Interviewer: The target is a putative phosphate transport regulator from Thermotogota: MPRLIDKLFPKESPLRLLKEHADLVLKASSYLPEALELYFEGDLKKITVMSKEVEELERQADDIKARIRASYMKLKFVYFEKSDLMTILHKADSVIDGVDDVLKILQMNSVEGLEKTDIPKNFISLGEDSFKSVQLMHDLIKTLLDIVESSFAPKEIGKEVKEIDELENYEFDTDVRSVELGKMLYAQKNRMNPVDILYLEKLTTTISDIADSAENVAEAILMVIKS

The starting nanobody, numbered sequentially along its chain, is: EVQLVESGGGLVQPGGSLRLSCAASGFTLNDFDYIGWVRRAPGKGEELVARIRLLQDRTSYADSVKGRFTISADISKNTAYLQMNSLRVEDTAVYYCAKSTFLLSRRNITADYWGQGTLVTVSS

Folding the sequences together gives this model.
């Protein structure tokens, strides 16, 4: 006979599973600055190891997505629509896909002659910016849990709105750094193979798209918590 | 006020061991922070000796110290450690603790906060 607490808070609550998914996304994203450091040091072996670790995290995230879908077959959310949760999940999953893409791009091509430029340190900083956006996204998902557990207390909603504003402002600053890095890359047009410039530009946009994906989660959460 | 205070330096013979401590005050260590040890030998530049990312205890070491030095952190004591074994004369330097919210990179050794340094002398 199921206990009352099992009926009210099942062990595989979809919202708690969303938090577990976000934990994996955060862990994968934490590799970004270190992977970029290794790339400009030429240590492709360690990048390959990191890539395999991120692939395993992505596999675990996929398992959680399947469990969230299965949870919907059994239970309905009291607090918001099933489609809203799936939208948040989809947008959060785009973040870890982006991290995986960065690690794969790093293995595709080696670029020489950047040691005396500011390009490597600016790439590492861009990776830190994107990771910070994911940290802020993770905080939003944690606070969403707190909102539900507090029965939508105004204090918790106010905290979430403030955290959403913080992430959106931070993503704007990330876009500015991305443009500045792009200018540094084109400044090399007379010294560097055009294919390497295109490669590094693709790397730039792939990294900055991670921050954009984190902001998309913030927008999806804002629509759920309403005014 | 944010402070990092190193301790544990001193004179030691080659092959000996020392344990450096870095006590943090004025802030709580965040899971995503990096703590590291940077050394400066006389007449030489700065070298990032060891780095730990508190999330998942991910560590990185300079090639010159791999297998001999171990970085660790005790979050409950707000303190990081560098265990230095099999010390060599070349390890003689001032050792600085550093804390940063961004990667303590071997390519660009910068940090949010620095300690005052502790001298390690390895000589027979």
């Amino acid at each position: 006979m199921p206990r009352l607490i099992d009926k009210l808070f099942p062990k595989e609550s979809p919202l708690r599973l969303l938090k577990e998914h976000a934990d994996l996304v955060l862990k994968a994203s934490s590799y970004l600055p270190e992977a970029l450091e290794l790339y400009f040091e030429g240590d492709l072996k360690k990048i390959t190891v990191m890539s395999k670790e991120v692939e395993e995290l992505e596999r675990q995230a996929d398992d959680i997505k399947a469990r969230i879908r299965a949870s919907y077959m059994k239970l309905k959310f009291v607090y918001f629509e099933k489609s809203d949760l799936m939208t948040i999940l989809h947008k959060a999953d785009s973040v870890i896909d982006g991290v995986d893409d960065v690690l794969k791009i790093l293995q595709m091509n080696s670029v020489e002659g950047l040691e005396k430029t500011d390009i490597p340190k600016n790439f590492i900083s861009l990776g830190e910016d994107s990771f910070k956006s994911v940290q802020l996204m993770h905080d939003l998902i944690k606070t969403l849990l707190d909102i539900v557990e507090s029965s939508f207390a105004p204090k918790e909603i106010g905290k979430e709105v403030k955290e959403i504003d913080e992430l959106e402002n931070y993503e704007f600053d990330t876009d500015v750094r991305s443009v500045e890095l792009g200018k540094m890359l084109y400044a090399q047009k007379n010294r560097m193979n055009p294919v390497d410039i295109l490669y590094l530009e693709k790397l730039t946009t792939t990294i900055s798209d991670i921050a954009d994906s984190a902001e998309n989660v913030a927008e999806a959460i804002l629509m759920v918590i309403k005014s | 006020e944010v402070q990092l205070v190193e301790s544990g330096g001193g004179l030691v013979q080659p092959g000996g061991s020392l344990r450096l401590s870095c006590a943090a005050s004025g802030f709580t260590l965040n899971d995503f922070d990096y703590i590291g040890w940077v050394r400066r030998a006389p007449g030489k530049g700065e070298e990032l000796v060891a780095r730990i990312r508190l999330l998942q205890d991910r560590t990185s070491y300079a090639d010159s110290v791999k297998g001999r030095f171990t970085i660790s952190a005790d979050i409950s004591k707000n303190t990081a450690y560098l265990q230095m074994n099999s010390l060599r004369v070349e390890d003689t330097a001032v050792y600085y603790c550093a804390k940063s919210t961004f990667l303590l990179s071997r390519r660009n050794i910068t940090a949010d906060y620095w300690g005052q340094g502790t001298l390690v002398t390895v000589s027979s």

Designer: All structures and binding outcomes here are computed predictions, not laboratory measurements.

Interviewer: The first edit is L103S. In the binder's CDR3, Leu103 rests against target Pro33, Glu34 and Glu37 and makes a backbone hydrogen bond to Glu128. Is the serine version a better binder?

Designer: No, it's predicted to be far poorer, so the start remains the working design. No reliable pose emerges. Serine is probably too small and polar to replace leucine's packing.

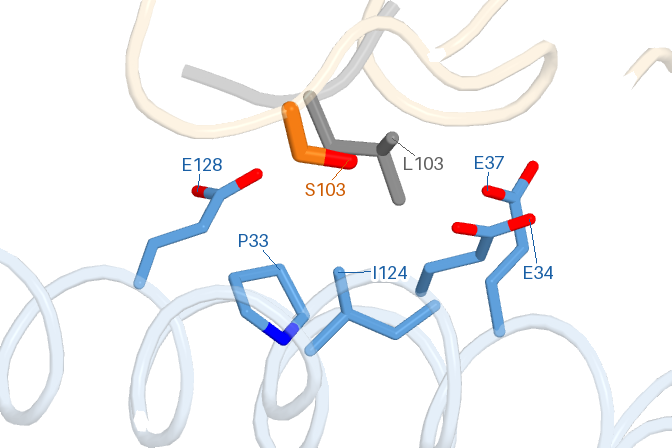
L103S is shown with the old side chain gray, the new one orange, and target Pro33, Glu34, Glu37 and Glu128 blue. Each close-up shows one of several predicted models, with close polar atoms joined by dashes; some don't hold up in repeat predictions, and the text doesn't count them.

Interviewer: Arg53, in CDR2, hydrogen-bonds to the backbone of target Ser30. What happens to binding with R53T?

Designer: Predicted binding stays about level, and the edit isn't kept. Thr53 only grazes target Glu34, which loses a hydrogen bond from binder Tyr34 but gains a salt bridge from binder Arg51. Binder Gln56 also meets target Tyr31. These changes may cancel out.

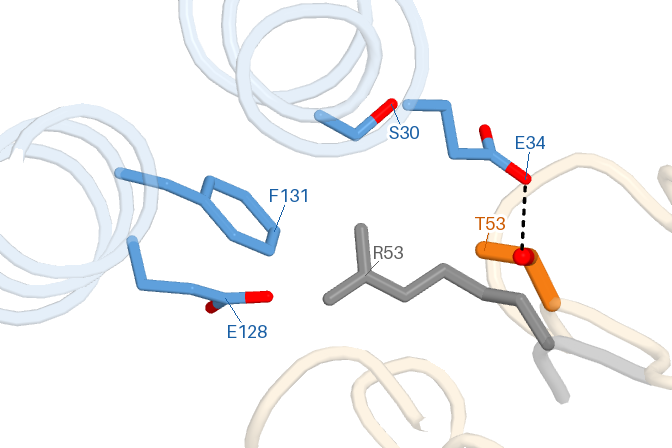
R53T is shown with target Ser30, Glu34, Glu128 and Phe131.

Interviewer: How does R53Q fare, replacing that same arginine?

Designer: It fares far better in the prediction and becomes the working design. Gln53 only brushes target Ser30, Glu34 and Phe131, but binder Leu55 now lies against target Leu26, and binder Gln56 hydrogen-bonds to target Ser30. The benefit may come from how the neighbouring loop residues settle.

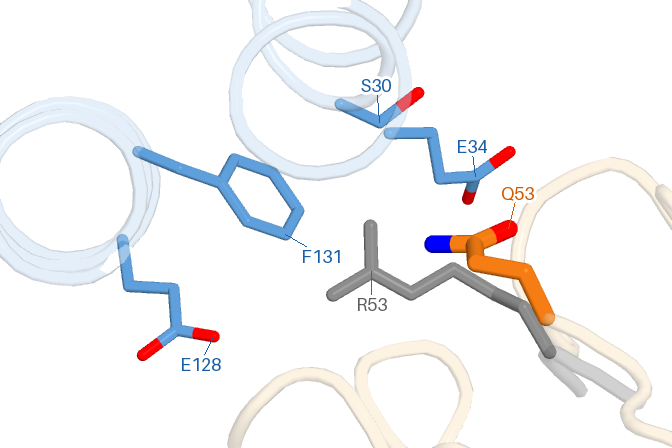
R53Q is shown with target Ser30, Glu34, Glu128 and Phe131.

Interviewer: Tyr34, in CDR1, touches and hydrogen-bonds to target Glu34, while binder Leu103 contacts target Pro33, Glu37 and Glu128. Is Y34F+L103I a better binder than the working design?

Designer: No, it's predicted to be far poorer, and both edits are dropped. There is no dependable pose. Losing the tyrosine hydroxyl or moving leucine's branch point could be responsible, but this round can't separate them.

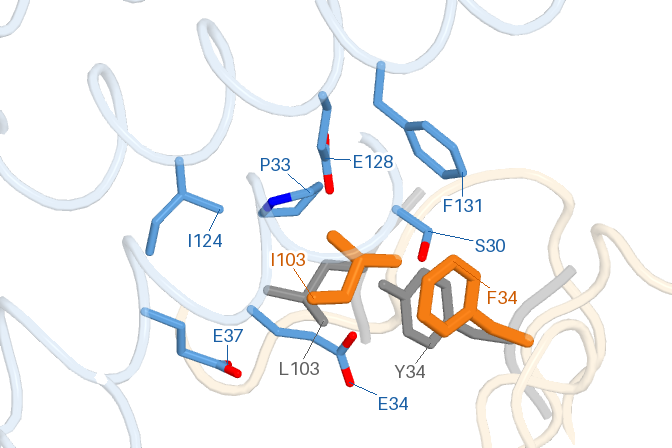
Y34F+L103I is shown with target Pro33, Glu34, Glu37 and Glu128.

Interviewer: Binder Gln53 has only those light contacts with target Ser30, Glu34 and Phe131. What happens with Q53K?

Designer: Predicted binding deteriorates sharply, so glutamine stays. The binder can't be placed with confidence. Long, positive side chains may suit this spot poorly, though neutrality alone isn't enough, since threonine only matches arginine.

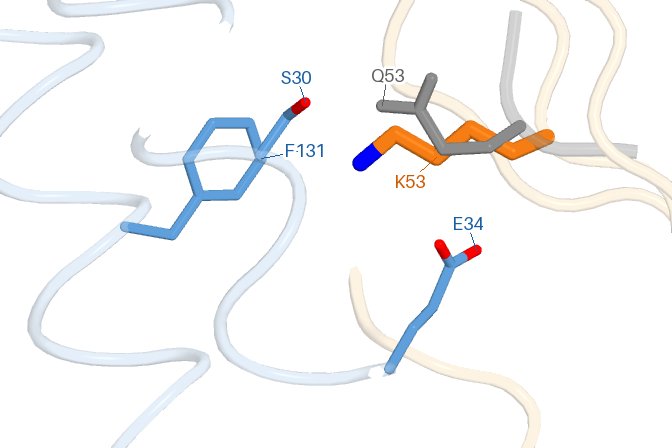
Q53K is shown with target Ser30, Glu34 and Phe131.

Interviewer: Back to binder Leu103, lying against target Pro33 and Glu37. How does L103H fare?

Designer: It's predicted to fare worse, so leucine stays. His103 keeps the backbone bond, touches target Pro33, Glu34 and Glu128, and hydrogen-bonds to Glu37. Binder Arg51 and Gln53 gain polar contacts, while binder Tyr34 loses its hold on target Glu34. The new bonds apparently don't make up for leucine's nonpolar fit.

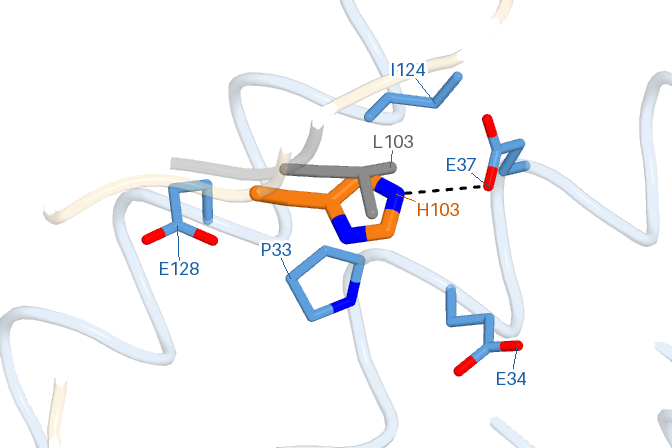
L103H is shown with target Pro33, Glu34, Glu37 and Glu128.

Interviewer: Phe32, in CDR1, sits against target Leu26 and Gln135, and Leu104, in CDR3, just grazes target Glu37. Is F32N+L104I a better binder?

Designer: Yes, it's predicted to be better, and both edits carry forward. Asn32 touches and hydrogen-bonds to target Gln135, while Ile104 makes no consistent contact. Pairing two amides may help, but so might a change in CDR3's shape, so neither edit gets sole credit.

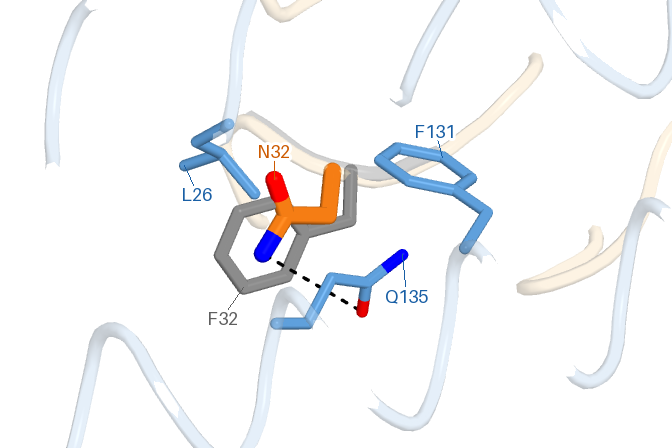
F32N is shown with target Leu26, Phe131 and Gln135.

Interviewer: Arg106, in CDR3, forms salt bridges with target Glu37 and Glu41, plus a backbone hydrogen bond to Glu37. What happens with R106F?

Designer: Binding is expected to deteriorate, so arginine stays. Phe106 retains only the backbone bond. The likely cost is losing a positive charge beside the glutamates.

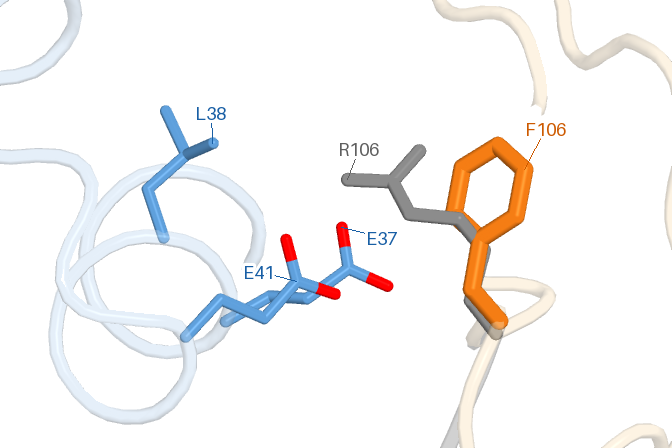
R106F is shown with target Glu37, Leu38 and Glu41.

Interviewer: Gln56, in CDR2, leans on target Lys27 and hydrogen-bonds to Ser30. How does Q56D fare?

Designer: It fares far worse in the prediction and is dropped. The binder takes a different pose, with Asp56 near the like-charged Glu53 of the target. A short acidic side chain may be unwelcome at the original site, though the contacts don't explain the move.

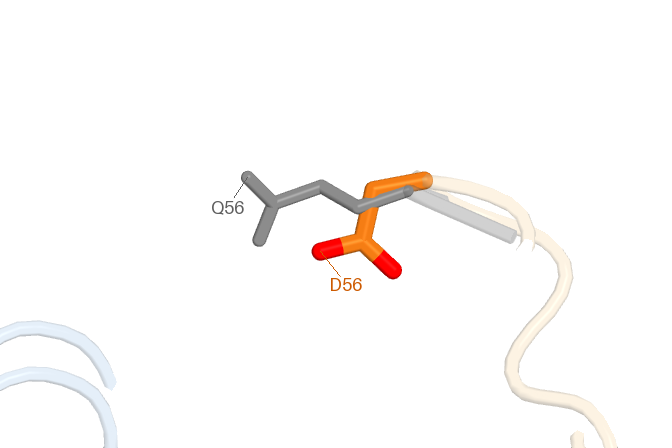
Q56D is shown with the old binder laid onto the new pose and no target residue close enough to draw.

Interviewer: R106W replaces the binder arginine that bridges target Glu37 and Glu41. Is that version a better binder?

Designer: No, it's predicted to be poorer, and Arg106 remains. Tryptophan keeps the backbone bond and rests on target Glu37, but forms no salt bridges. Both aromatic replacements suggest that charge matters more than bulk here.

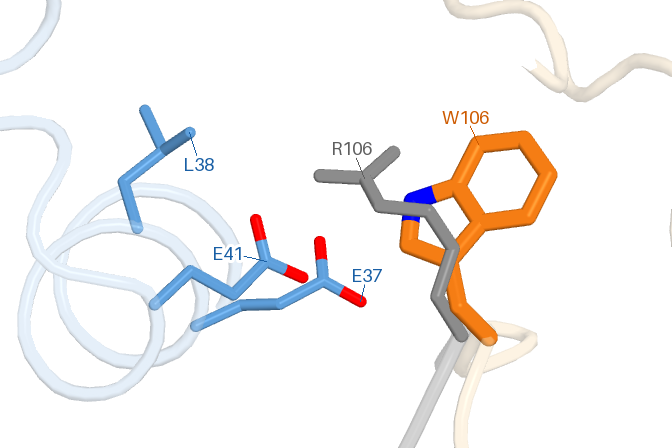
R106W is shown with target Glu37, Leu38 and Glu41.

Interviewer: Ser105, in CDR3, hydrogen-bonds to target Glu37. What happens with S105R?

Designer: Predicted binding improves, making this the working design. Arg105 reaches another helical stretch of the target, hydrogen-bonding to Ser125 and the backbone of Lys121, lying along Ile124 and forming a salt bridge with Glu128. Its length and charge probably engage a surface that serine can't reach.

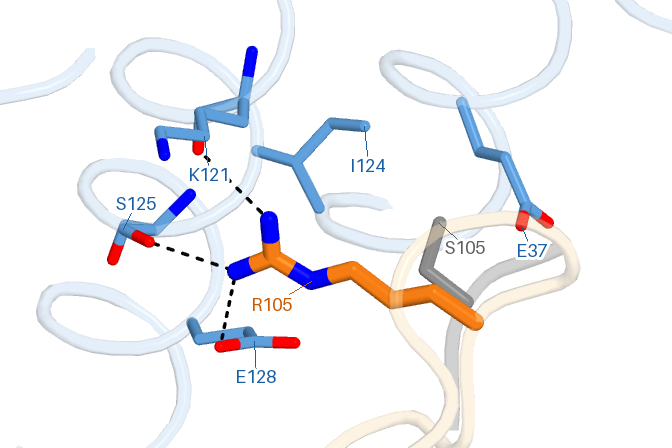
S105R is shown with target Glu37, Lys121, Ile124, Ser125 and Glu128.

Interviewer: Binder Gln56 still contacts target Lys27 and Ser30. How does Q56W fare?

Designer: It's predicted to fare worse and isn't kept. Trp56 covers target Leu26, Lys27 and Ser30 without the hydrogen bond. Binder Arg51 gains a salt bridge with target Glu34, but binder Leu55 and Asn32 lose their packing. The large ring may displace Leu55.

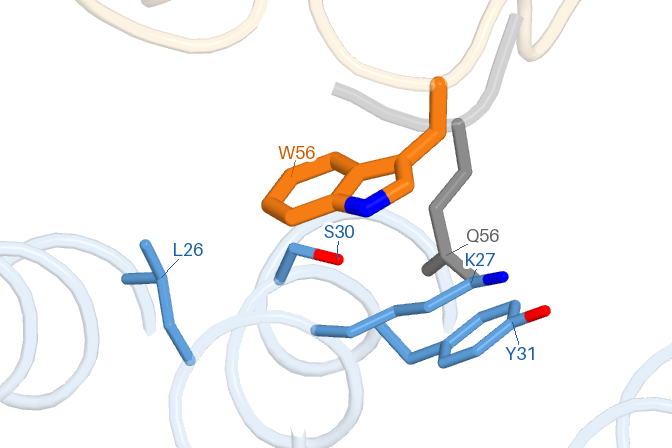
Q56W is shown with target Leu26, Lys27, Ser30 and Tyr31.

Interviewer: Leu55 itself, in CDR2, nestles against target Leu26 and Lys27. Is the L55F version a better binder?

Designer: No, it's modelled as poorer, so leucine stays. Phe55 touches the same residues, so the contacts don't explain the difference. A rigid ring may simply fit less well.

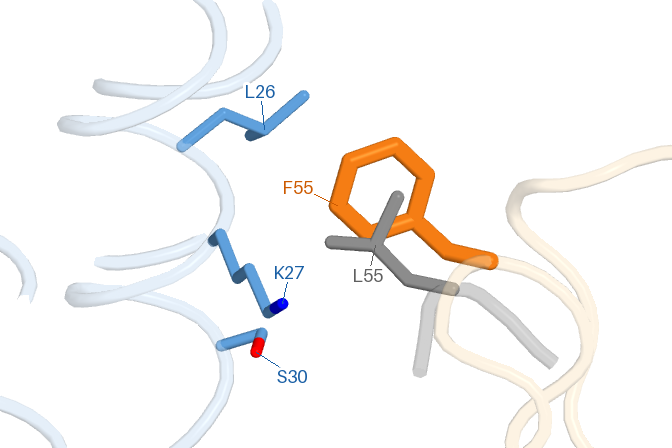
L55F is shown with target Leu26, Lys27 and Ser30.

Interviewer: What happens with Q56G+N108D? Binder Gln56 holds target Lys27 and Ser30, while Asn108, in CDR3, has no lasting target contact.

Designer: Predicted binding stays about level, and neither edit is kept. Gly56 has no stable contact, and Asp108 skims target Lys121. Binder Asn32 and Leu55 lose some packing, but binder Asn32, Arg51 and Gln53 gain polar bonds to target Gln135, Glu34 and Ser30, respectively. These may compensate, though each edit's own effect is unknown.

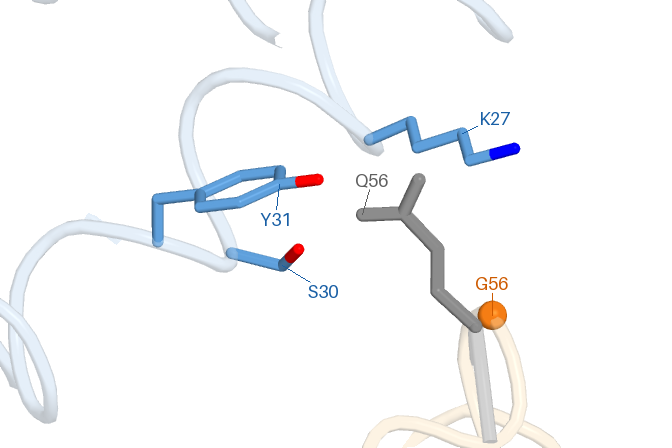
Q56G is shown with target Lys27, Ser30 and Tyr31.

Interviewer: Which design ranks best overall?

Designer: The one carrying F32N+R53Q+L104I+S105R, predicted to bind far better than the start, with a confidently modelled interface: EVQLVESGGGLVQPGGSLRLSCAASGFTLNDNDYIGWVRRAPGKGEELVARIQLLQDRTSYADSVKGRFTISADISKNTAYLQMNSLRVEDTAVYYCAKSTFLIRRRNITADYWGQGTLVTVSS

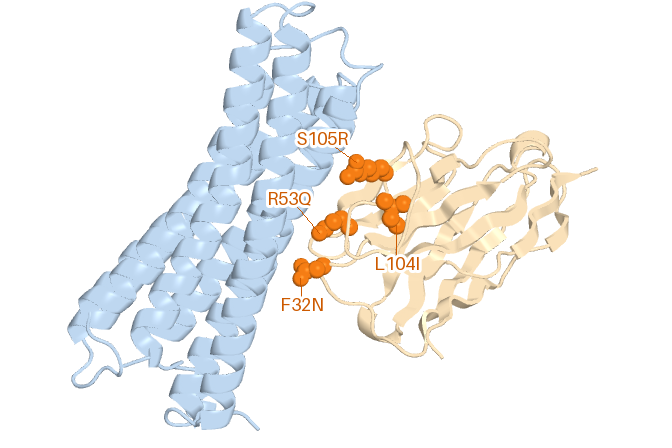
The whole final complex is shown with the target pale blue, the binder pale orange, and side chains that differ from the start as orange spheres.

Interviewer: What does this target want from a binder?

Designer: The predictions favor positive side chains facing its glutamate-rich helices. In CDR3, that means Arg105 for target Glu128 and Arg106 for target Glu37 and Glu41. Binder Arg51 and Arg58 also form salt bridges, with target Glu37 and Glu34, though no round varies them.

For packing, they favor leucine at binder position 103, against target Pro33, Glu34 and Glu37, and at 55, against target Leu26 and Lys27. Neutral amides suit the other positions: glutamine ranks best at binder position 53 and works at 56, where glycine paired with Asp108 does about as well. Binder Asn32 is supported only together with Ile104.

They argue against serine or histidine at binder position 103, the Y34F+L103I pair, lysine at 53, aspartate at 56, and the aromatic replacements at 55, 56 and 106.